# Reshaping a minibinder against a putative bacterial endonuclease

Our target was a bacterial protein containing a putative restriction endonuclease domain. Its binding site combined strands and loops with a little of a helix.

Target sequence: MNWQEICAHPALKDLPFKLETDRWGHIVMSPASNRHSLLQGEIQALLRRFADDGLAFPECSVATDAGVKVADVAWASTAFLRRHGAANPYPEAPEIVIEVLSASNSRAEMEEKKALYFARGAQEFWLCTDAGEIVFYGPSSQLEQSLLVPGFPARVTLPFDA

The starting minibinder, 87 residues long: GKALTMEEYVDIIKNASAERIVMFLEEILKLVKKGLFNLTKDEAEQEKKRKRKGKKLSEEDKKEIKEAEKLIKEYKKKAKKEKKKKQ

Predicted structure:
Amino acid sequence: MNWQEICAHPALKDLPFKLETDRWGHIVMSPASNRHSLLQGEIQALLRRFADDGLAFPECSVATDAGVKVADVAWASTAFLRRHGAANPYPEAPEIVIEVLSASNSRAEMEEKKALYFARGAQEFWLCTDAGEIVFYGPSSQLEQSLLVPGFPARVTLPFDA
Amino acid sequence: GKALTMEEYVDIIKNASAERIVMFLEEILKLVKKGLFNLTKDEAEQEKKRKRKGKKLSEEDKKEIKEAEKLIKEYKKKAKKEKKKKQ
């Protein structure tokens, strides 16, 4: 079953699960919490305020060396979007790919995703913790701030956080 | 981390209609039996599963299949009750 068939599958669509594939094309399903969704949405909104170009969007599918992975948030330049349009999955990663860590994910899983996205051309990988802290990574090292979106905050605060 | 059990998947969607839950479980079973859905996220365990001669299902897979079949039976009963309440 290819990625497009998985995305349109009547038994699987419209459920609160993130779908991905492994390197053999098998379906992998992960839950999401409302806190995860709120952080994801807030990051997307802040990217629209801080970035001068391109689009921020959720649930970006990327073909990787270990299956189709879905970034929680991506920012893609206008040039990237003109090159790839509405391809599903994208054959390369957008310039910024962002994962929100959840209870169902380990740091080891996020390290693997980081490597997969960089191998597919991402320029930055952002990891947002459950507390709303963002760690920025370039291909070779951790960054103090985003180079592509300078001034983007390293913390996202939800209205009910202390 | 560990893959979810069938019971855990169903618990996440427990607010869906019983008929929708049956549709989900029956399709997951078909995909598992065809080797197209992984019940575990551990890639090392998946590699072992691929290498087993003449057998595509681990003991863990068999356990989850039995649990899914049990849940299908339970939710089919619930679906019948839901249809009666609408009448």
């Amino acid at each position: 079953m290819n990625w497009q068939e998985i995305c349109a599958h009547p038994a699987l669509k419209d459920l609160p699960f993130k779908l991905e594939t492994d390197r053999w094309g098998h379906i992998v399903m992960s839950p999401a919490s409302n806190r995860h969704s709120l952080l994801q949405g807030e990051i997307q909104a802040l990217l629209r305020r801080f970035a001068d170009d391109g689009l921020a969007f959720p649930e970006c599918s990327v073909a990787t060396d270990a299956g189709v992975k879905v970034a929680d948030v991506a920012w893609a330049s206008t040039a990237f979007l003109r090159r790839h349009g509405a391809a599903n999955p994208y054959p390369e990663a957008p310039e910024i790919v962002i994962e929100v860590l959840s209870a169902s994910n380990s740091r080891a899983e996020m390290e693997e995703k980081k490597a997969l996205y960089f191998a597919r051309g991402a320029q930055e990988f952002w990891l947002c913790t459950d507390a709303g802290e963002i760690v920025f990574y370039g291909p070779s090292s951790q960054l103090e701030q985003s180079l592509l979106v300078p001034g983007f905050p390293a913390r996202v605060t939800l209205p009910f956080d202390a | 981390g560990k893959a979810l059990t069938m019971e855990e998947y169903v618990d996440i969607i427990k607010n869906a209609s019983a008929e929708r839950i049956v549709m989900f479980l029956e399709e997951i079973l078909k995909l598992v039996k065809k080797g197209l859905f992984n019940l575990t996220k551990d890639e090392a365990e998946q590699e072992k599963k691929r290498k087993r001669k003449g057998k595509k299902l681990s003991e863990e897979d068999k356990k989850e299949i039995k649990e899914a079949e049990k849940l299908i039976k339970e939710y089919k009963k619930k679906a019948k009750k839901e249809k009666k309440k609408k009448q």

All structures and binding effects here were predicted by a model, and none is an experimental result. Residues belong to the binder unless I assign them to the target, and "the baseline" means the best design so far.

## Phe24→Pro, Glu43→Lys and Arg50→Leu

The predicted effect of these three mutations was strongly negative, and no reliable complex emerged. Phe24 had nestled against target Leu12, Leu15, Phe17 and Met29, Glu43 had paired with target Arg23, and Arg50 had rested on target Trp24. Proline probably disrupted the binder's second helix, though the blame could not be apportioned.

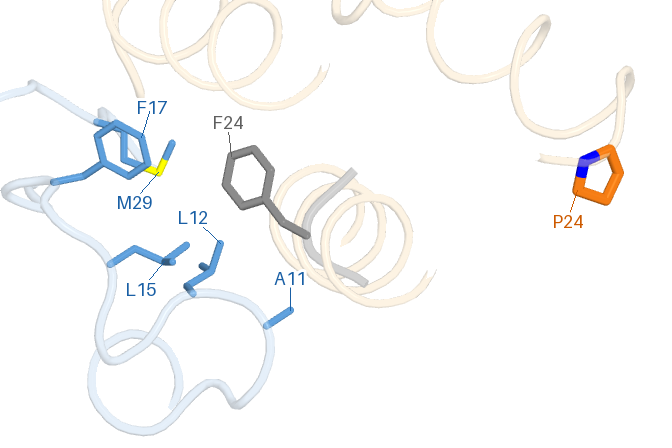
Phe24→Pro overlaid on the earlier pose, with the old side chain gray, the new one orange, and target residues including Phe17 and Met29 blue. These views use one predicted model apiece and draw its polar contacts as dashes; the text follows the consensus of the predictions, so the two can differ.

## Glu27→Ala

Glu27→Ala had a positive predicted effect and entered the baseline. Glutamate had hydrogen-bonded to target His9; alanine only grazed it, while Ile28 gained contact with target Leu12. Perhaps partly burying a charge had cost more than the bond repaid.

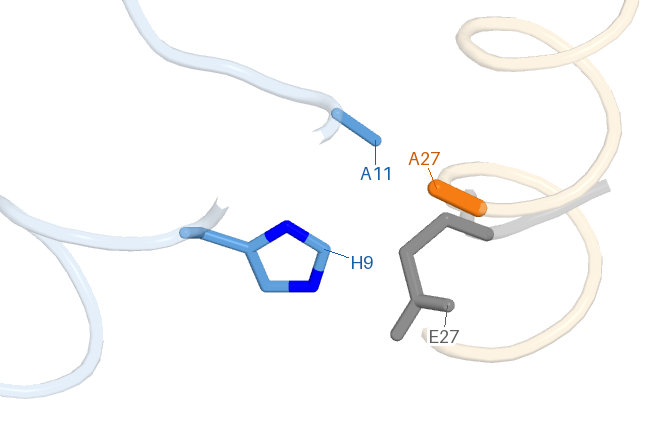
Glu27→Ala beside target His9 and Ala11.

## Arg20→Ala, Phe37→Trp and Glu43→Asp

Here the prediction was sharply negative, with no dependable binding geometry. Arg20 had hydrogen-bonded to the target backbone at Ala11 and Lys13, which alanine's side chain cannot do. Phe37 had fitted against target Ile27 and Met29, where tryptophan may have been too bulky. Position 43, previously near target Glu112, stayed acidic.

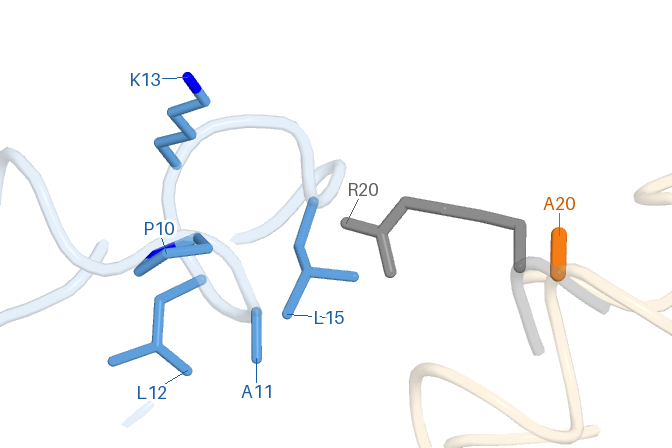
Arg20→Ala with target Ala11, Lys13 and Leu15.

## Leu36→Phe and Lys41→Ala

This pair was predicted to be neutral, so the baseline stood. Position 36 kept its backbone hydrogen bond to target Ile27, which needs no particular side chain. Ala41 gave up lysine's contacts with target Val28, Ser30 and Ser104, suggesting that these were dispensable or offset elsewhere.

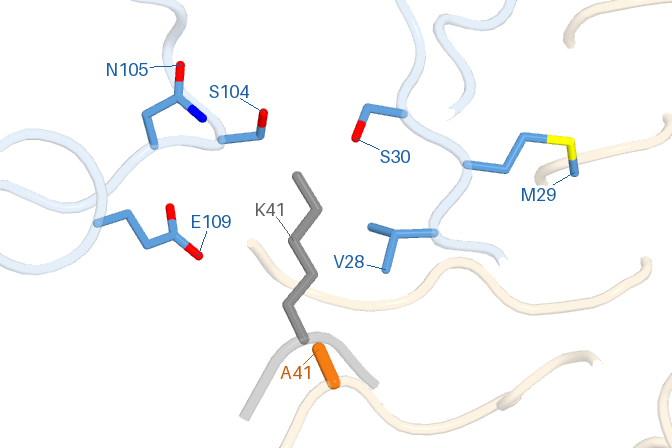
Lys41→Ala near target Val28, Ser30, Ser104 and Glu109.

## Leu31→Asn and Asn38→Ala

A large negative effect was predicted, and the binder could not be placed with confidence. Leu31 had only brushed target Met1, Leu12 and Ile27, while Asn38 had hydrogen-bonded to target Asp22. Either added polarity at 31 or lost polarity at 38 might have been responsible.

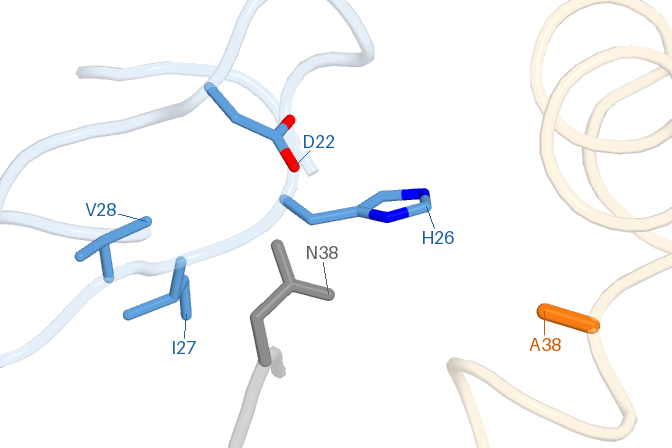
Asn38→Ala overlaid on the earlier pose, near target Asp22 and Ile27.

## Ala16→Tyr and Asn38→Ser

The predicted effect was positive, and both mutations were kept. Where alanine had made no lasting contact, Tyr16 hydrogen-bonded to the backbone of target Asp14 and lay against target Leu15 and Pro16. Ser38 lost the bond to target Asp22 but retained the backbone bond to target Ile27. Tyrosine's reach plausibly outweighed that loss.

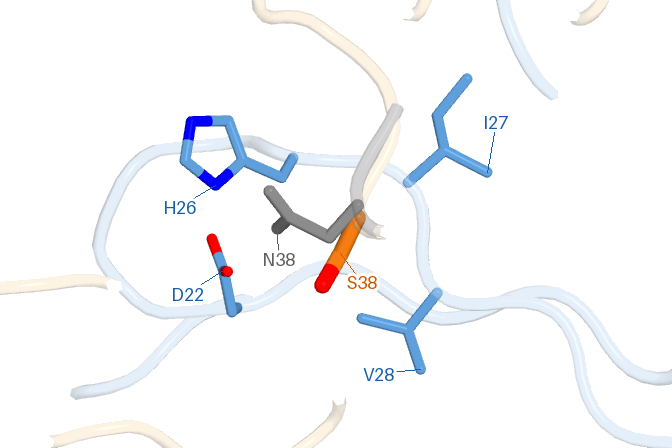
Asn38→Ser beside target Asp22, His26 and Ile27.

## Arg20→Tyr and Arg50→Lys

Replacing these arginines was strongly negative in the model. Tyr20 still touched target Leu15 but lost both hydrogen bonds to the target backbone, whereas Lys50 stayed on target Trp24. Position 20 seemed the likelier cause, since arginine can donate to several backbone carbonyls at once.

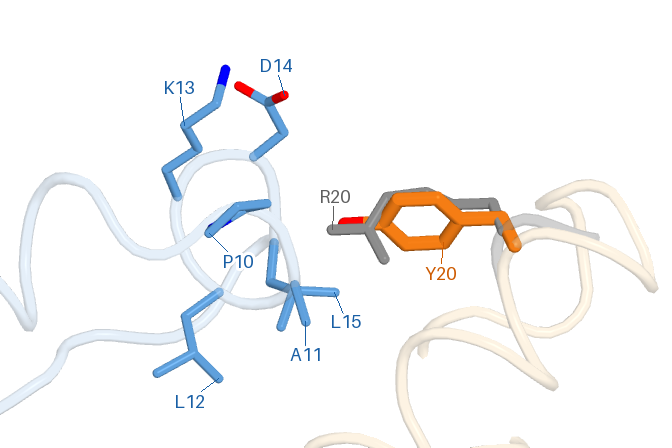
Arg20→Tyr with target Ala11, Lys13 and Leu15.

## Asn15→Asp, Ile28→Leu and Arg50→His

With a positive predicted effect, this variant became the baseline. The mutated residues offered little explanation: position 15 still lacked steady contact, 28 still grazed target Leu12 and Met29, and 50 still rested on target Trp24. Elsewhere, contacts were both gained and lost, with Tyr9 replacing Ile12 against target Pro31.

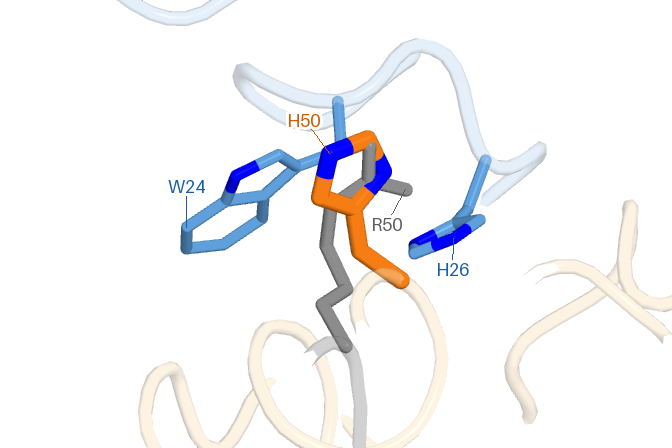
Arg50→His beside target Trp24 and His26.

## Ile21→Val, Met23→Glu and Gln46→Ser

The predicted effect of this trio was negative. Methionine had covered target Pro10 and Ala11, but glutamate reached only the latter. Gln46 had leaned on target Asp22 and Trp24, and serine added hydrogen bonds to target Asp22 and His26. Position 21 stayed off the interface. The cost may have come from charge on a nonpolar patch, or from altered packing within the binder.

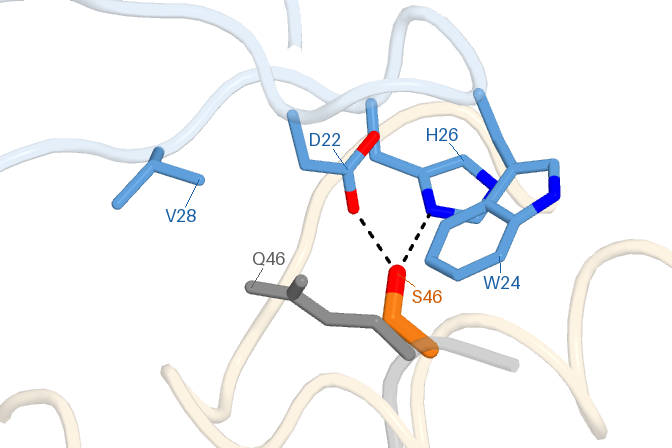
Gln46→Ser near target Asp22, Trp24 and His26.

## Gln46→Ser and Lys49→Arg

Paired with Lys49→Arg, Gln46→Ser gave a positive predicted effect, and both were carried forward. Ser46 again hydrogen-bonded to target Asp22 and His26, while Arg49 touched that histidine less than lysine had. A small hydroxyl apparently suited this polar spot, suggesting that the previous variant had suffered from its other mutations.

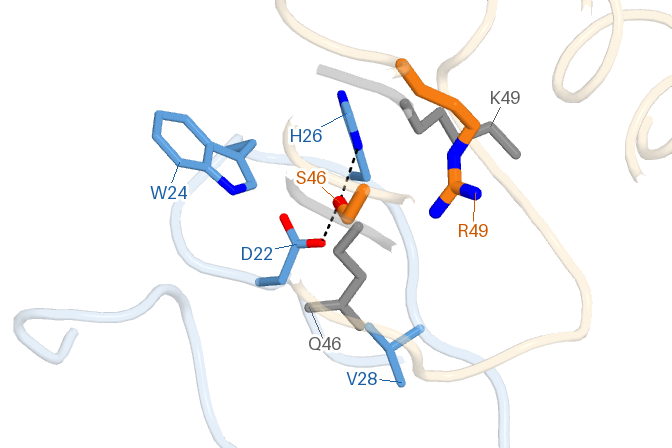
Gln46→Ser and Lys49→Arg with target Asp22, Trp24 and His26.

## Ile12→Thr, Met23→Glu and Glu69→Lys

Together, these had a negative predicted effect. Thr12 remained against target Phe17 but offered a more polar surface, and Glu23 again lost target Pro10. Either could have mattered. Position 69 had no steady contact before or after.

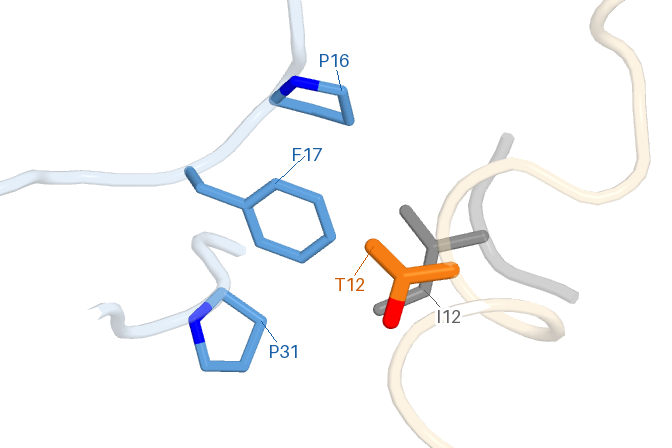
Ile12→Thr near target Pro16, Phe17 and Pro31.

## Leu29→Glu, Glu74→Lys and Lys85→Ala

The predicted effect was neutral, and none was adopted. These positions made no lasting target contact in either form, which probably explained their tolerance.

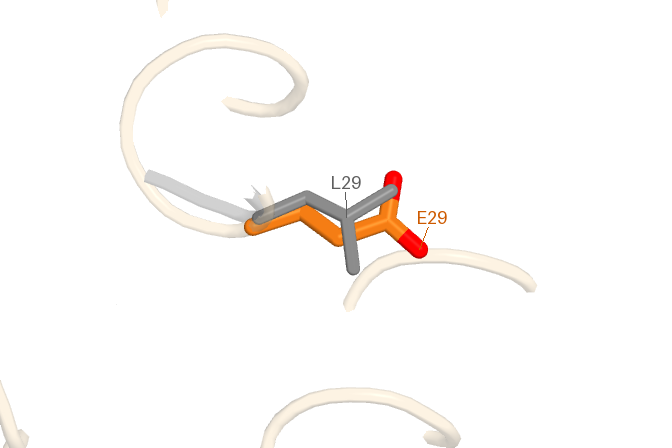
Leu29→Glu, with no target residue close enough to show.

## Val10→Ala and Met23→Glu

For this pair, the model gave a strongly negative effect. Glu23 once more lost target Pro10, making it a recurring suspect, though never an isolated one. Position 10 lay off the interface, but shrinking it may have loosened the binder's own fold.

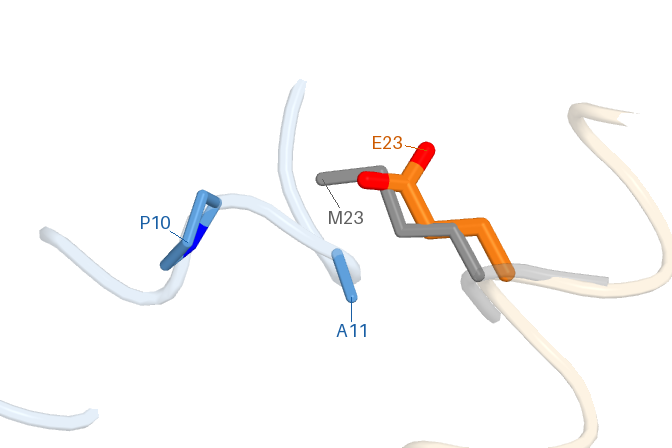
Met23→Glu beside target Pro10 and Ala11.

## Ile13→Val and Phe37→Asp

The predicted effect was heavily negative, leaving no trustworthy complex. Ile13 had sat against target Pro16 and Phe17, and Phe37 against target Ile27 and Met29. A carboxylate facing those greasy side chains was probably more damaging than trimming isoleucine by one carbon.

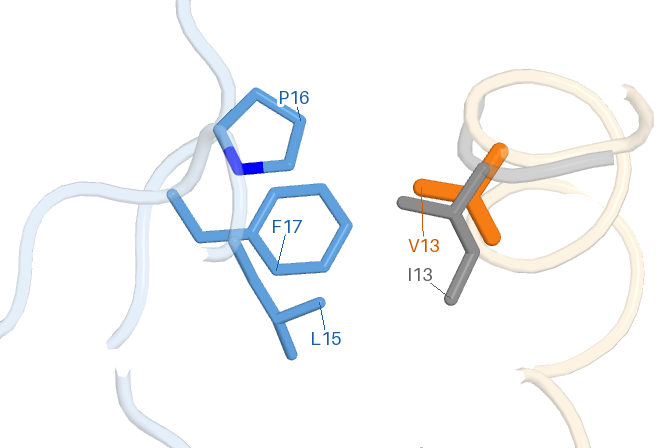
Ile13→Val overlaid on the earlier pose, near target Leu15, Pro16 and Phe17.

## Ile12→Thr

Alone, Ile12→Thr had a large negative predicted effect. Contact with target Phe17 survived, but Tyr9 lost target Pro31, Leu28 lost target Met29, and Ser46 lost its bond to target His26. A fully nonpolar side chain here may have helped seat the wider interface. The contacts did not explain why the earlier triple variant containing this mutation had suffered less.

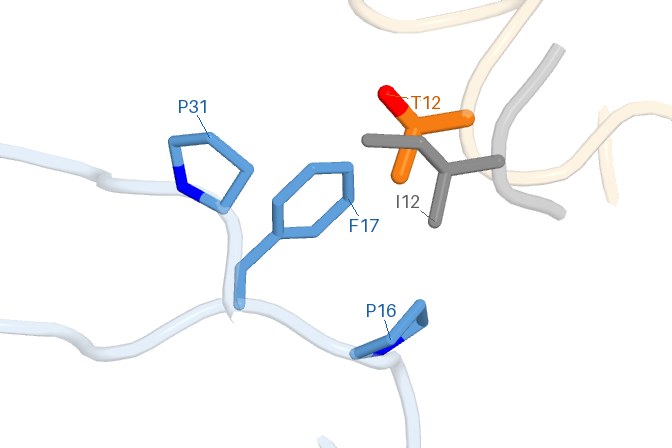
Ile12→Thr with target Pro16, Phe17 and Pro31.

## Leu4→Tyr, Tyr9→His and Arg20→Ile

This variant's predicted effect was strongly negative, and its placement was uncertain. Leu4 had touched target Pro31, while Tyr9 had spanned target Phe17, Met29 and Pro31 and bonded to that methionine's backbone. Isoleucine could not supply Arg20's hydrogen bonds, so several anchors may have weakened at once.

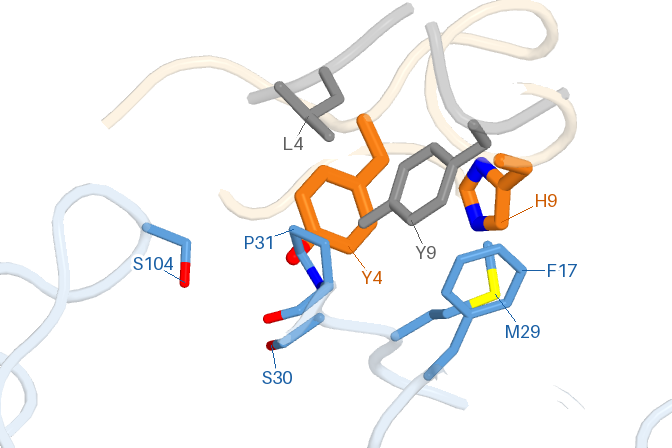
Tyr9→His and Leu4→Tyr overlaid on the earlier pose, near target Phe17, Met29 and Pro31.

## Leu4→Trp, Tyr9→Val and Ile13→Leu

A negative effect was predicted for this combination. Trp4 added contact with target Ser104, and Leu13 kept isoleucine's partners. Val9, however, lost target Pro31 and the hydrogen bond to target Met29, suggesting that a small hydrophobe could not replace tyrosine's reach and hydroxyl.

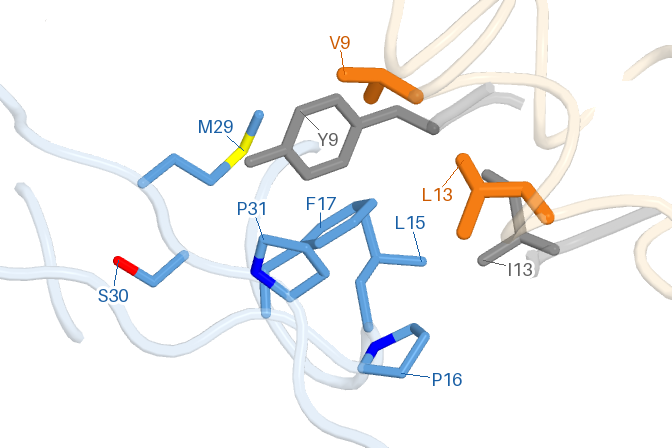
Tyr9→Val and Ile13→Leu with target Pro16, Phe17, Met29 and Pro31.

## The final design and what the target wanted

The best design carried Asn15→Asp, Ala16→Tyr, Glu27→Ala, Ile28→Leu, Asn38→Ser, Gln46→Ser, Lys49→Arg and Arg50→His. Against the start, their predicted effect was strongly positive, with a confidently modelled interface.

Final sequence: GKALTMEEYVDIIKDYSAERIVMFLEALLKLVKKGLFSLTKDEAESEKRHKRKGKKLSEEDKKEIKEAEKLIKEYKKKAKKEKKKKQ

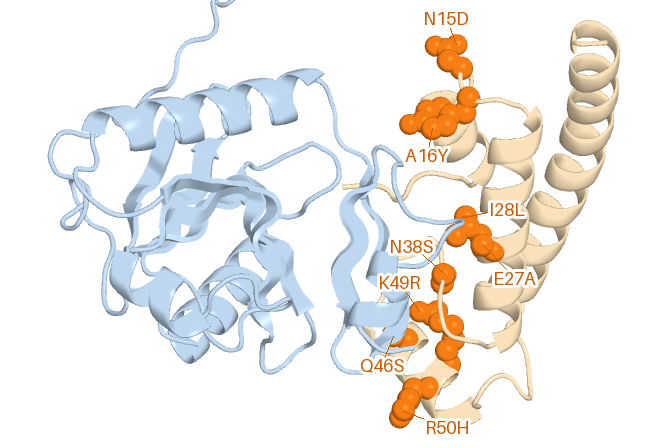
The final complex, with the target pale blue, the binder pale orange and side chains differing from the start as orange spheres.

So what did this target want? The predictions favored hydrophobic cover around target Phe17, Ile27 and Met29, supplied by aromatic Tyr9, Phe24 and Phe37 and aliphatic Ile12 and Ile13. Along the neighboring target loop, they favored nonpolar Met23, a small residue at 27, and side chains able to hydrogen-bond to backbone, as Tyr16 and Arg20 did. At the polar edge, the favored design paired the backbone of Leu36 with target Ile27, set Ser46 against target Asp22 and His26, and rested His50 on target Trp24.

The predictions disfavored threonine at 12, the only harmful mutation tested alone. With less certain attribution, they also argued against acids at 23 or 37, proline at 24, and giving up Tyr9 or Arg20.